Nanobody designs against the bacterial putative translation initiation factor SUI1

Target sequence: MSDDSLVYSTGSGRINQQKEKSITPSDGYARVRRETKGRKGKGVIVISGLGLDNKALKELAKKLKKTCGSGGSVVDETIEVQGDKRDVIQQVLEKAGFKVKFTGG

Starting nanobody, numbered sequentially like the target: QVQLVESGGGLVQAGGSLRLSCAASGSIDFLGGMGWYRQAPGKQRDFLAVIAFGGRTEYADSVKGRFTISRDNAKNTAYLQMNSLKVEDTAVYYCAASDDVYEEMKYWGQGTQVTVSS

Backbone model:
Amino acid sequence: MSDDSLVYSTGSGRINQQKEKSITPSDGYARVRRETKGRKGKGVIVISGLGLDNKALKELAKKLKKTCGSGGSVVDETIEVQGDKRDVIQQVLEKAGFKVKFTGG
Amino acid sequence: QVQLVESGGGLVQAGGSLRLSCAASGSIDFLGGMGWYRQAPGKQRDFLAVIAFGGRTEYADSVKGRFTISRDNAKNTAYLQMNSLKVEDTAVYYCAASDDVYEEMKYWGQGTQVTVSS
């Protein structure tokens, strides 16, 4: 019986304390925004609000990178995909069962 | 090419519970949807439940409240928890999967027998 919720590991003073292991609950919407700050005009699309654990985030990120033909990574509870292929990303997310909101503001 | 293998079927008394598992293997790219169907002898295959990669679920009215679908995306495995089983639930249960949760199921398992006795 494994129970990750009992052991948290974050920060220097609490290295073996499991993070709250609270996945921010999703309302069914993936939130998609473009970010260009500090990136020399090569934007990145940031996807949040997914409500997925780290393993599932990595699987979705792999699909997004493959479909977009670009780089990307999982950062905290978000996925960053290089480039600006917003429509392709939307299609992948919808096929995975998310509704999509663009939060470019 | 994706292969689906069901397990967990068997004989159970009415009122009992059973948990089915469906493991996907092979050349898996991405399974946007996984679901469960069943077919009794001489009848058409009935939809039971589907779960999207993102966790959204849908159920047939006939099993809502008694059956619960879940999945482990890292293992490409889906589960069907069946509670309050009735003799009418006797059937071969099939796992199915699709690349897109909103498209027809593309991959089908061979089925596992569930028999509910009174």

All structures and effects on binding described here were computed, and none was measured.

Design 1. F30I+G32V+F53Y+V101I was predicted to bind worse than the starting nanobody. It could not be placed reliably on the target, so only the old contacts are informative. F30 in CDR1 had rested against target L60, K63 and A96, and F53 in CDR2 against target A56, E59, L60 and A96. G32 had grazed target K95 and A96, while V101 in CDR3 had made a backbone hydrogen bond with target K95. Altering both rings that covered this partly nonpolar helical surface may have disturbed the fit, but no single mutation could be blamed. The starting nanobody remained the working design.

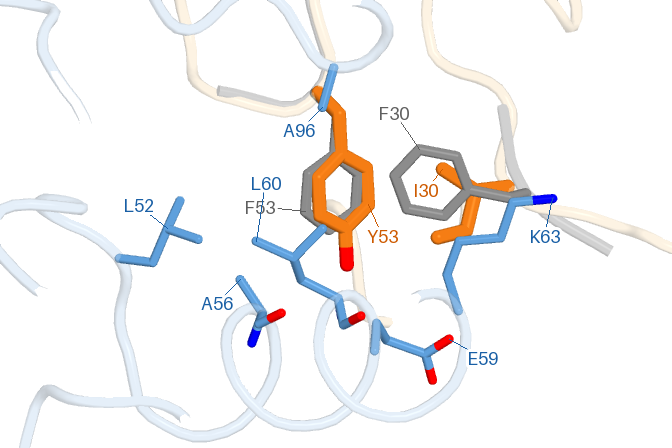
F53Y and F30I near target A56, E59, L60, K63 and A96, with the variant overlaid on the earlier pose; old side chains are gray, new ones orange and target residues blue. Each close-up shows one of several predicted models, with close polar atoms joined by dashes; the text follows the consensus of the predictions, so the two can differ.

Design 2. Y102H gave a large predicted gain. The tyrosine in CDR3 had only brushed target E94 and G97, whereas the histidine hydrogen-bonded to the backbone of target E94. The nanobody also moved, and its D29 lay against target K63 in addition to pairing with its charge. The shorter ring probably put a hydrogen-bond donor at a better distance from the end of the target helix, where backbone carbonyls tend to be free. Y102H was carried into the working design.

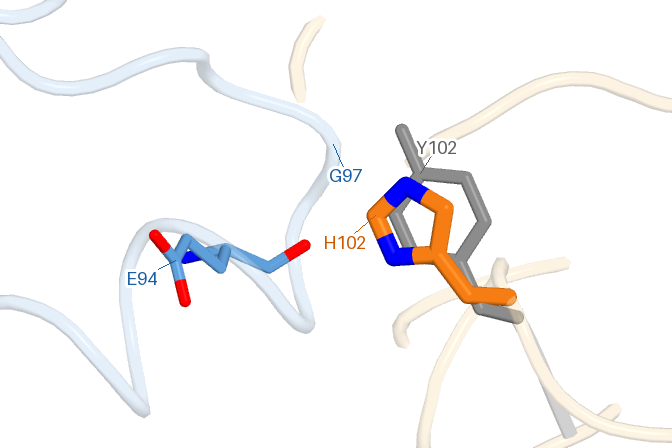
Y102H beside target E94 and G97.

Design 3. F30Q+A52V+F53W+V101I was predicted to weaken binding greatly and yielded no dependable complex. Glutamine put a polar amide where F30 had covered target L60 and A96. In CDR2, valine added bulk where A52 had just reached target A96 and G97, and tryptophan enlarged the ring facing target A56 and L60. Lost nonpolar contact and crowding were both plausible, though inseparable from each other or from V101I. The working design stayed as it was.

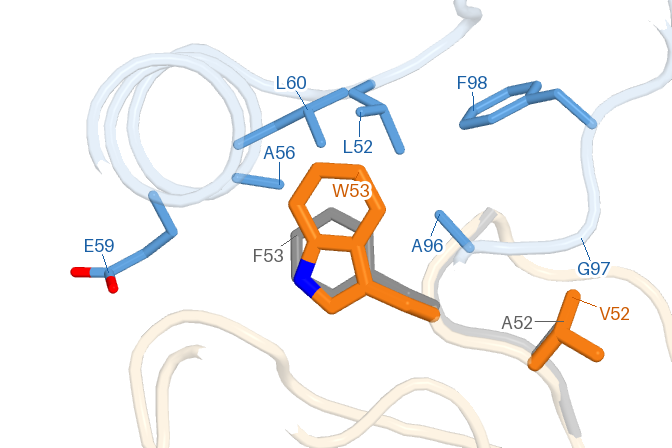
F53W and A52V overlaid on the earlier pose, near target L52, A56, L60, A96 and G97.

Design 4. F53Y+G54S was predicted to bind better. In a shifted pose, Y53 kept the phenylalanine's contacts with target A56, L60 and A96, exchanged E59 for L52, and hydrogen-bonded to the backbones of A56 and A96. Binder S54 preserved the glycine's backbone bond to target A96, added a hydrogen bond to the G97 backbone, and nestled against G97 and F98. Each mutation supplied a hydroxyl with little extra bulk, which would suit a nonpolar patch bordered by accessible backbone. Their separate shares were unknown, and both joined the working design.

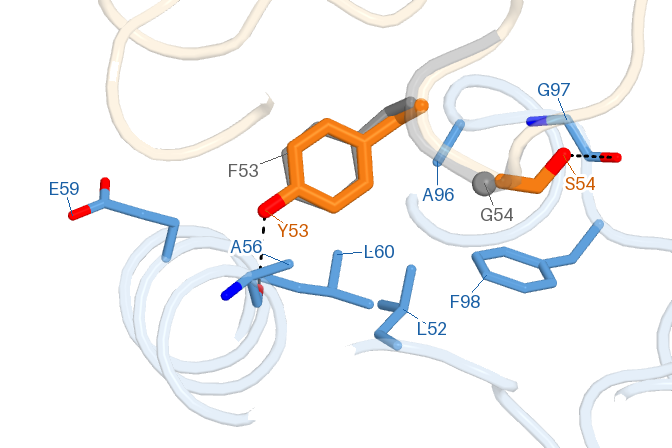
F53Y and G54S among target L52, A56, L60, A96, G97 and F98.

Design 5. G32Q+R56G brought a large predicted loss, and the position of the nanobody became uncertain. R56 in CDR2 had hydrogen-bonded to the backbone of target G97, and glycine may have removed that bond while loosening the loop. At binder position 32, glutamine introduced a polar group beside target K95 and A96, where it may have found no partner. Either could have been responsible, and neither was kept.

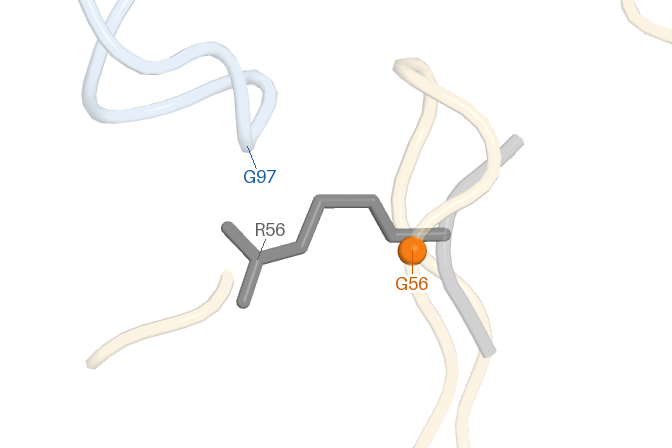
R56G next to target G97.

Design 6. D29H+F30I+Y53R+D100E was predicted to bind far worse, with no trustworthy model of the complex. Binder D29 had formed salt bridges with target K63 and K66, which a mostly neutral histidine would not replace. Arginine put a charge where Y53 had sat among target L52, A56, L60 and A96. The design also removed the F30 ring and lengthened D100, which had leaned on target K95. Several interface positions changed at once, so the cause stayed open, and all four mutations were dropped.

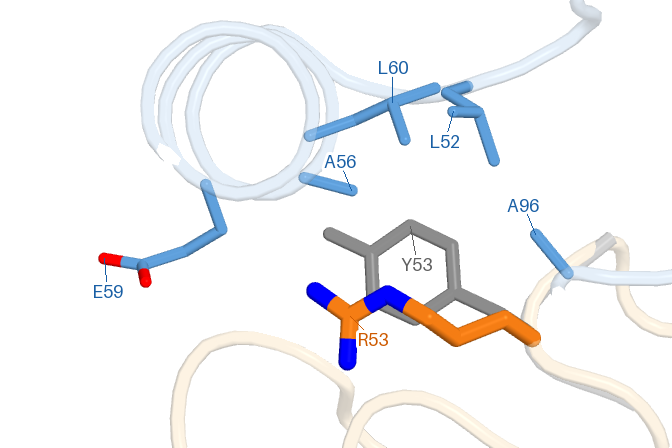
Y53R overlaid on the earlier pose, facing target L52, A56, E59, L60 and A96.

Design 7. D99E left predicted binding about the same. Both acids at this CDR3 position made only glancing contact with target K95, although the nanobody moved. The extra methylene preserved the charge and produced no salt bridge, suggesting that side-chain length mattered little here. The working design retained D99.

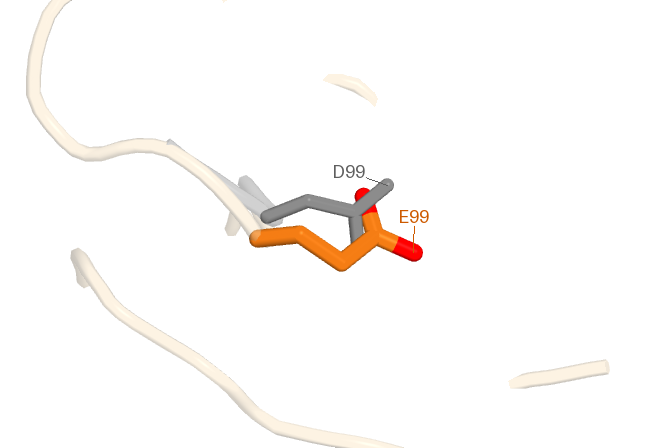
D99E, with no target residue near enough to be drawn.

Design 8. A52E+D99Q resulted in a predicted loss. Binder E52 pressed against target G97, which the alanine had hardly reached, while Q99 remained marginal to target K95. As the nanobody repositioned, its V101 gained contact with target K95 and G97, but its H102 traded the hydrogen bond to target E94 for simple packing. A carboxylate near backbone carbonyls may have been unfavorable, as may the removal of an acid near a lysine. The added contact did not translate into better predicted binding, and the pair was set aside.

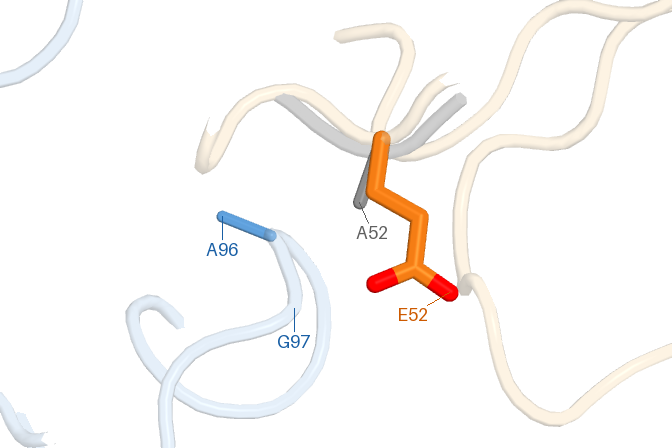
A52E beside target A96 and G97.

Design 9. F30N+G32H was predicted to weaken binding sharply, and no binding mode could be assigned with confidence. Asparagine took away the ring that had covered target L60, K63 and A96, and histidine placed a polar ring near target K95 and A96. CDR1 was probably left without a suitable nonpolar group for this surface. The working design was unchanged.

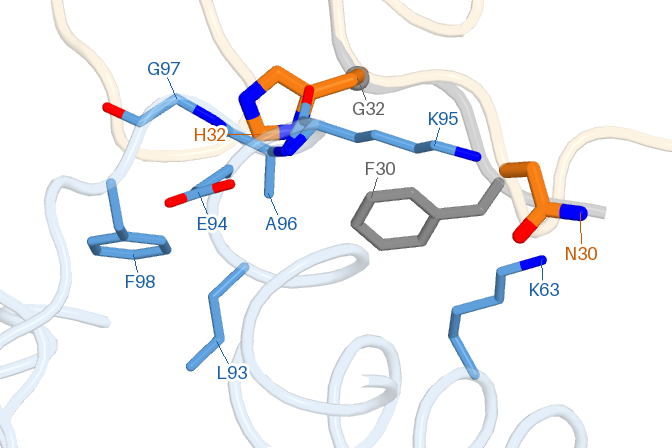
F30N and G32H overlaid on the earlier pose, near target K63, K95, A96 and F98.

Design 10. Y53D+S54R produced a large predicted loss and no reliable placement. Aspartate was too short and too polar to reproduce the tyrosine's contacts with target L52, A56 and L60. Arginine was far longer than the serine that had fitted against target G97 and F98. The likely problem was putting charges into a close-fitting, largely nonpolar site, and neither mutation was carried forward.

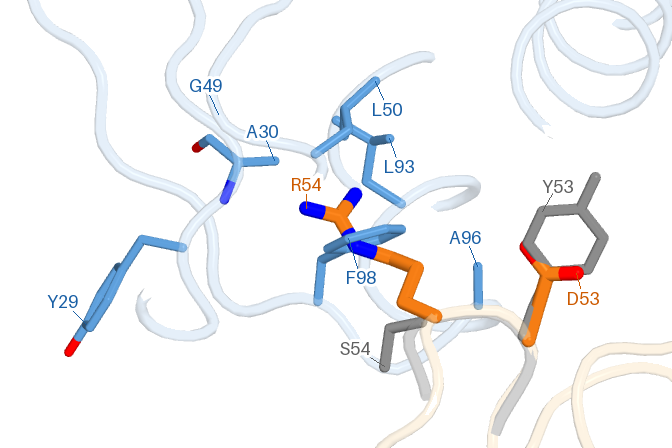
Y53D and S54R overlaid on the earlier pose, near target L50, L93, A96 and F98.

Design 11. F30L+H102F+E103G+E104G was predicted to bind much worse. Binder L30 made no lasting contact with the target, and F102 lay against target E94 without the histidine's hydrogen bond. In the altered pose, binder D29 lost its salt bridge to target K66 and Y53 lost contact with target L60. CDR3 positions 103 and 104 had no stable contacts before or after, though paired glycines could have made the loop more flexible. The result was consistent with weakened anchoring in both CDR1 and CDR3, and the design was discarded.

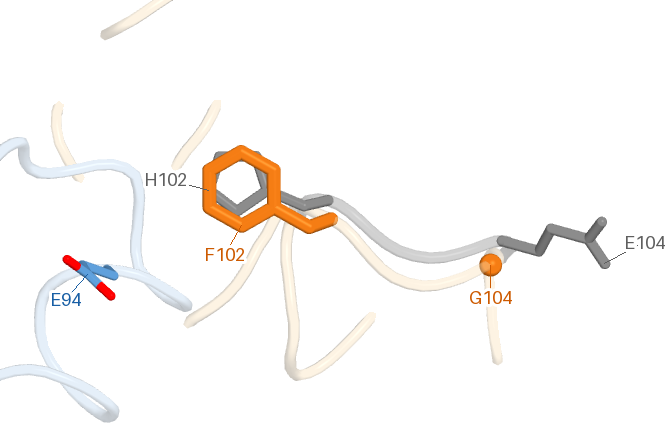
H102F and E104G, shown with target E94.

Design 12. V101I made essentially no difference to predicted binding. Despite some movement of the nanobody, isoleucine kept the valine's backbone hydrogen bond to target K95, an interaction that does not call for a particular side chain. This suggested that V101I had not driven the predicted losses in designs 1 and 3. The working design kept V101.

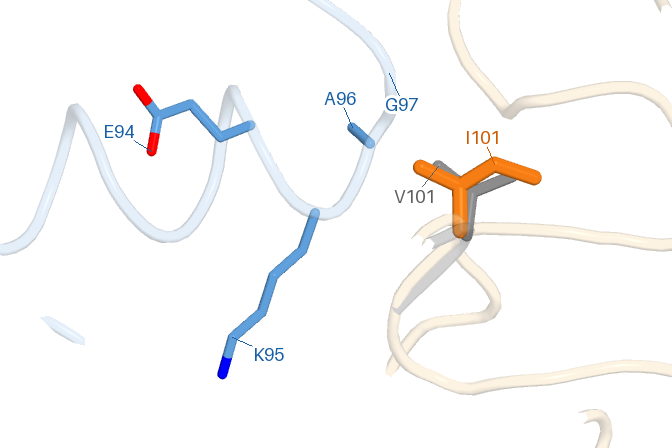
V101I alongside target E94, K95, A96 and G97.

Design 13. F30L+S54G+H102F+E103K led to a large predicted loss. Binder L30 reached target L60 and K63 but no longer A96. G54 kept the backbone bond to target A96 while giving up the serine's interactions with G97 and F98. F102 merely skimmed target E94 and G97, and K103 found no steady partner. The nanobody also shifted, separating its D29 from target K66 and its Y53 from target A56. Removing hydrogen bonds gained in designs 2 and 4 probably contributed, and nothing was retained.

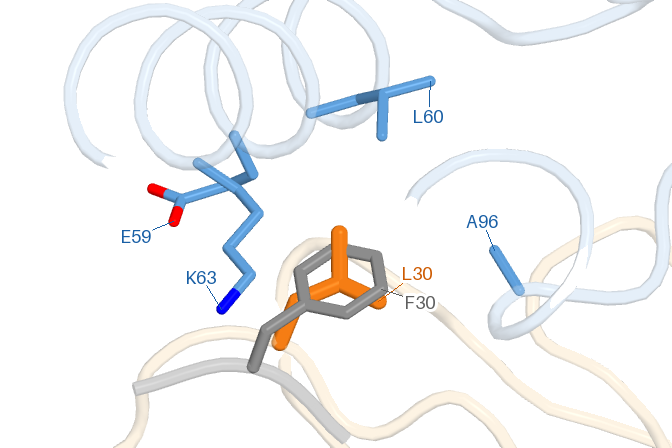
F30L facing target E59, L60, K63 and A96.

Design 14. F30I+G32F+D99E+E103K was predicted to strengthen binding. Where glycine had scarcely met the target, F32 settled against target L60, V92, K95 and A96. Binder I30 touched target E59 instead of the residues F30 had covered, so the ring at 32 effectively took over L60 and A96. E99 stayed marginal to target K95, and K103 made no stable contact. The rearrangement brought binder V101 against target K95, at the cost of the D29 salt bridge to target K66 and the Y53 contact with target L60. F32 was the most plausible source of the gain, since D99E alone had been neutral and F30I had appeared in designs 1 and 6 without a ring at 32, but it was never tested alone. All four mutations entered the working design.

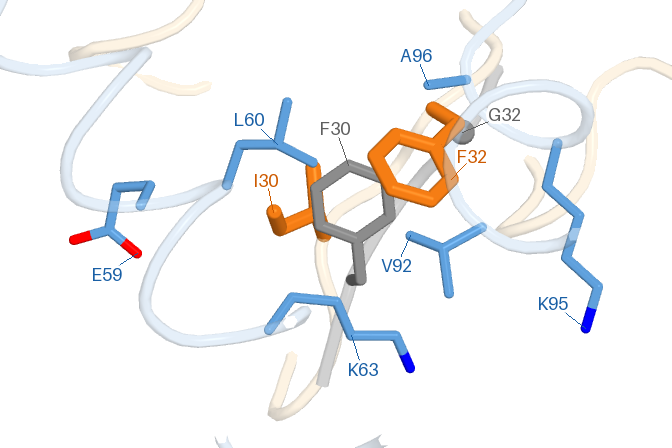
F30I and G32F against target E59, L60, K63, V92, K95 and A96.

Design 15. I30H+F32V was predicted to weaken binding greatly. Binder V32 still touched target K95 and A96 but fell short of L60 and V92, and H30 lost the isoleucine's contact with target E59. In the new pose, binder D29 switched its salt bridge from target K63 to K66, and the backbones of D29 and L31 hydrogen-bonded to K63. These polar contacts apparently could not make up for the missing ring, which supported a central role for F32. The working design was left intact.

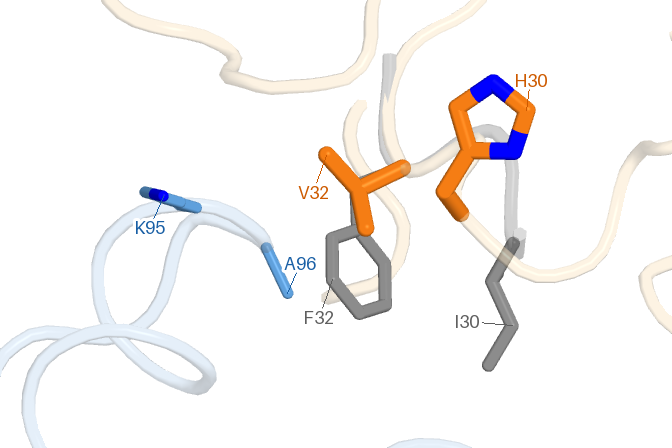
F32V and I30H near target K95 and A96, with the previous binder overlaid on the new pose.

Design 16. I30V+F32Q+S54R+D100N ended in a large predicted loss, without a credible bound arrangement. Glutamine replaced the ring lying on target L60 and V92, and arginine again replaced the small serine beside target F98. Valine shortened the side chain facing target E59, and asparagine removed a negative charge next to target K95. F32Q and S54R were the likeliest culprits, given designs 5, 10 and 15, although neither was isolated. None of the four was adopted.

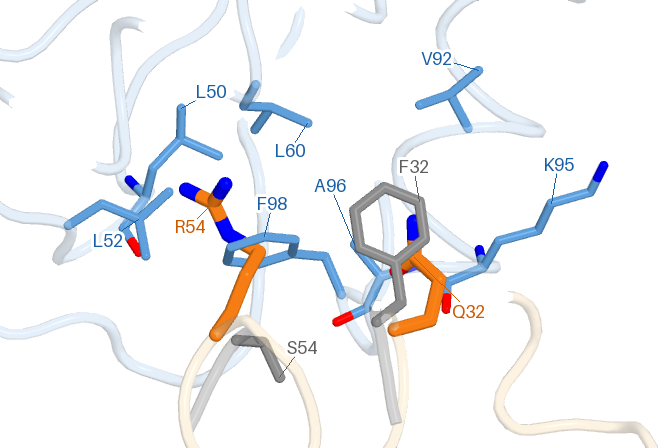
S54R and F32Q overlaid on the earlier pose, near target L52, L60, V92, K95, A96 and F98.

Design 14 was the best overall, with a confidently modelled interface and much stronger predicted binding than the start. It carried F30I+G32F+F53Y+G54S+D99E+Y102H+E103K.

Final nanobody: QVQLVESGGGLVQAGGSLRLSCAASGSIDILFGMGWYRQAPGKQRDFLAVIAYSGRTEYADSVKGRFTISRDNAKNTAYLQMNSLKVEDTAVYYCAASEDVHKEMKYWGQGTQVTVSS

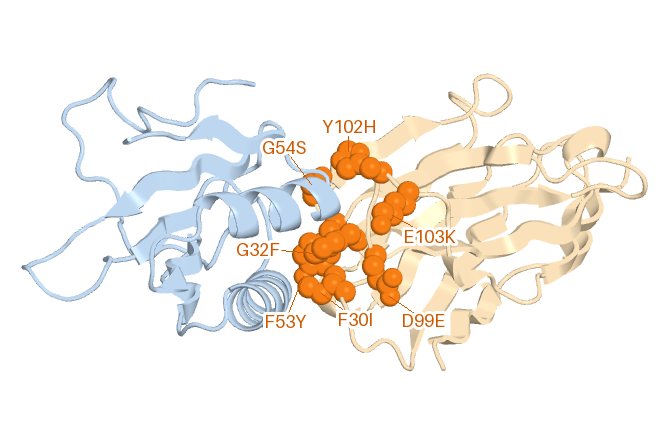
The whole final complex, with the target pale blue, the nanobody pale orange and side chains that differ from the start as orange spheres.

The predictions favored an aromatic ring from CDR1 on the helical surface around target L60 and A96. Phenylalanine at binder position 32, paired with isoleucine at 30, served best and also reached target V92 and K95. In CDR2 they favored tyrosine at 53, against target L52, A56 and A96, and a small hydroxyl side chain at 54, against target G97 and F98. Hydrogen bonds to the target backbone recurred, from binder Y53, S54 and V101. Histidine at 102 gave the clearest single-mutation gain, although in the final model it rested on target E94 without its earlier hydrogen bond.

At the edges, binder D29 paired with target K63, D100 lay against target K95, and framework A74 touched target K55. Framework D72 sat near the like-charged target D53, a possible repulsion that went untested. Conservative mutations at binder positions 99 and 101 were tolerated without benefit. The predictions disfavored designs that left CDR1 without a phenylalanine at 30 or 32, put polar side chains at those positions, introduced charges at 52 to 54, or replaced H102 with phenylalanine, though all of these warnings came from combined mutations.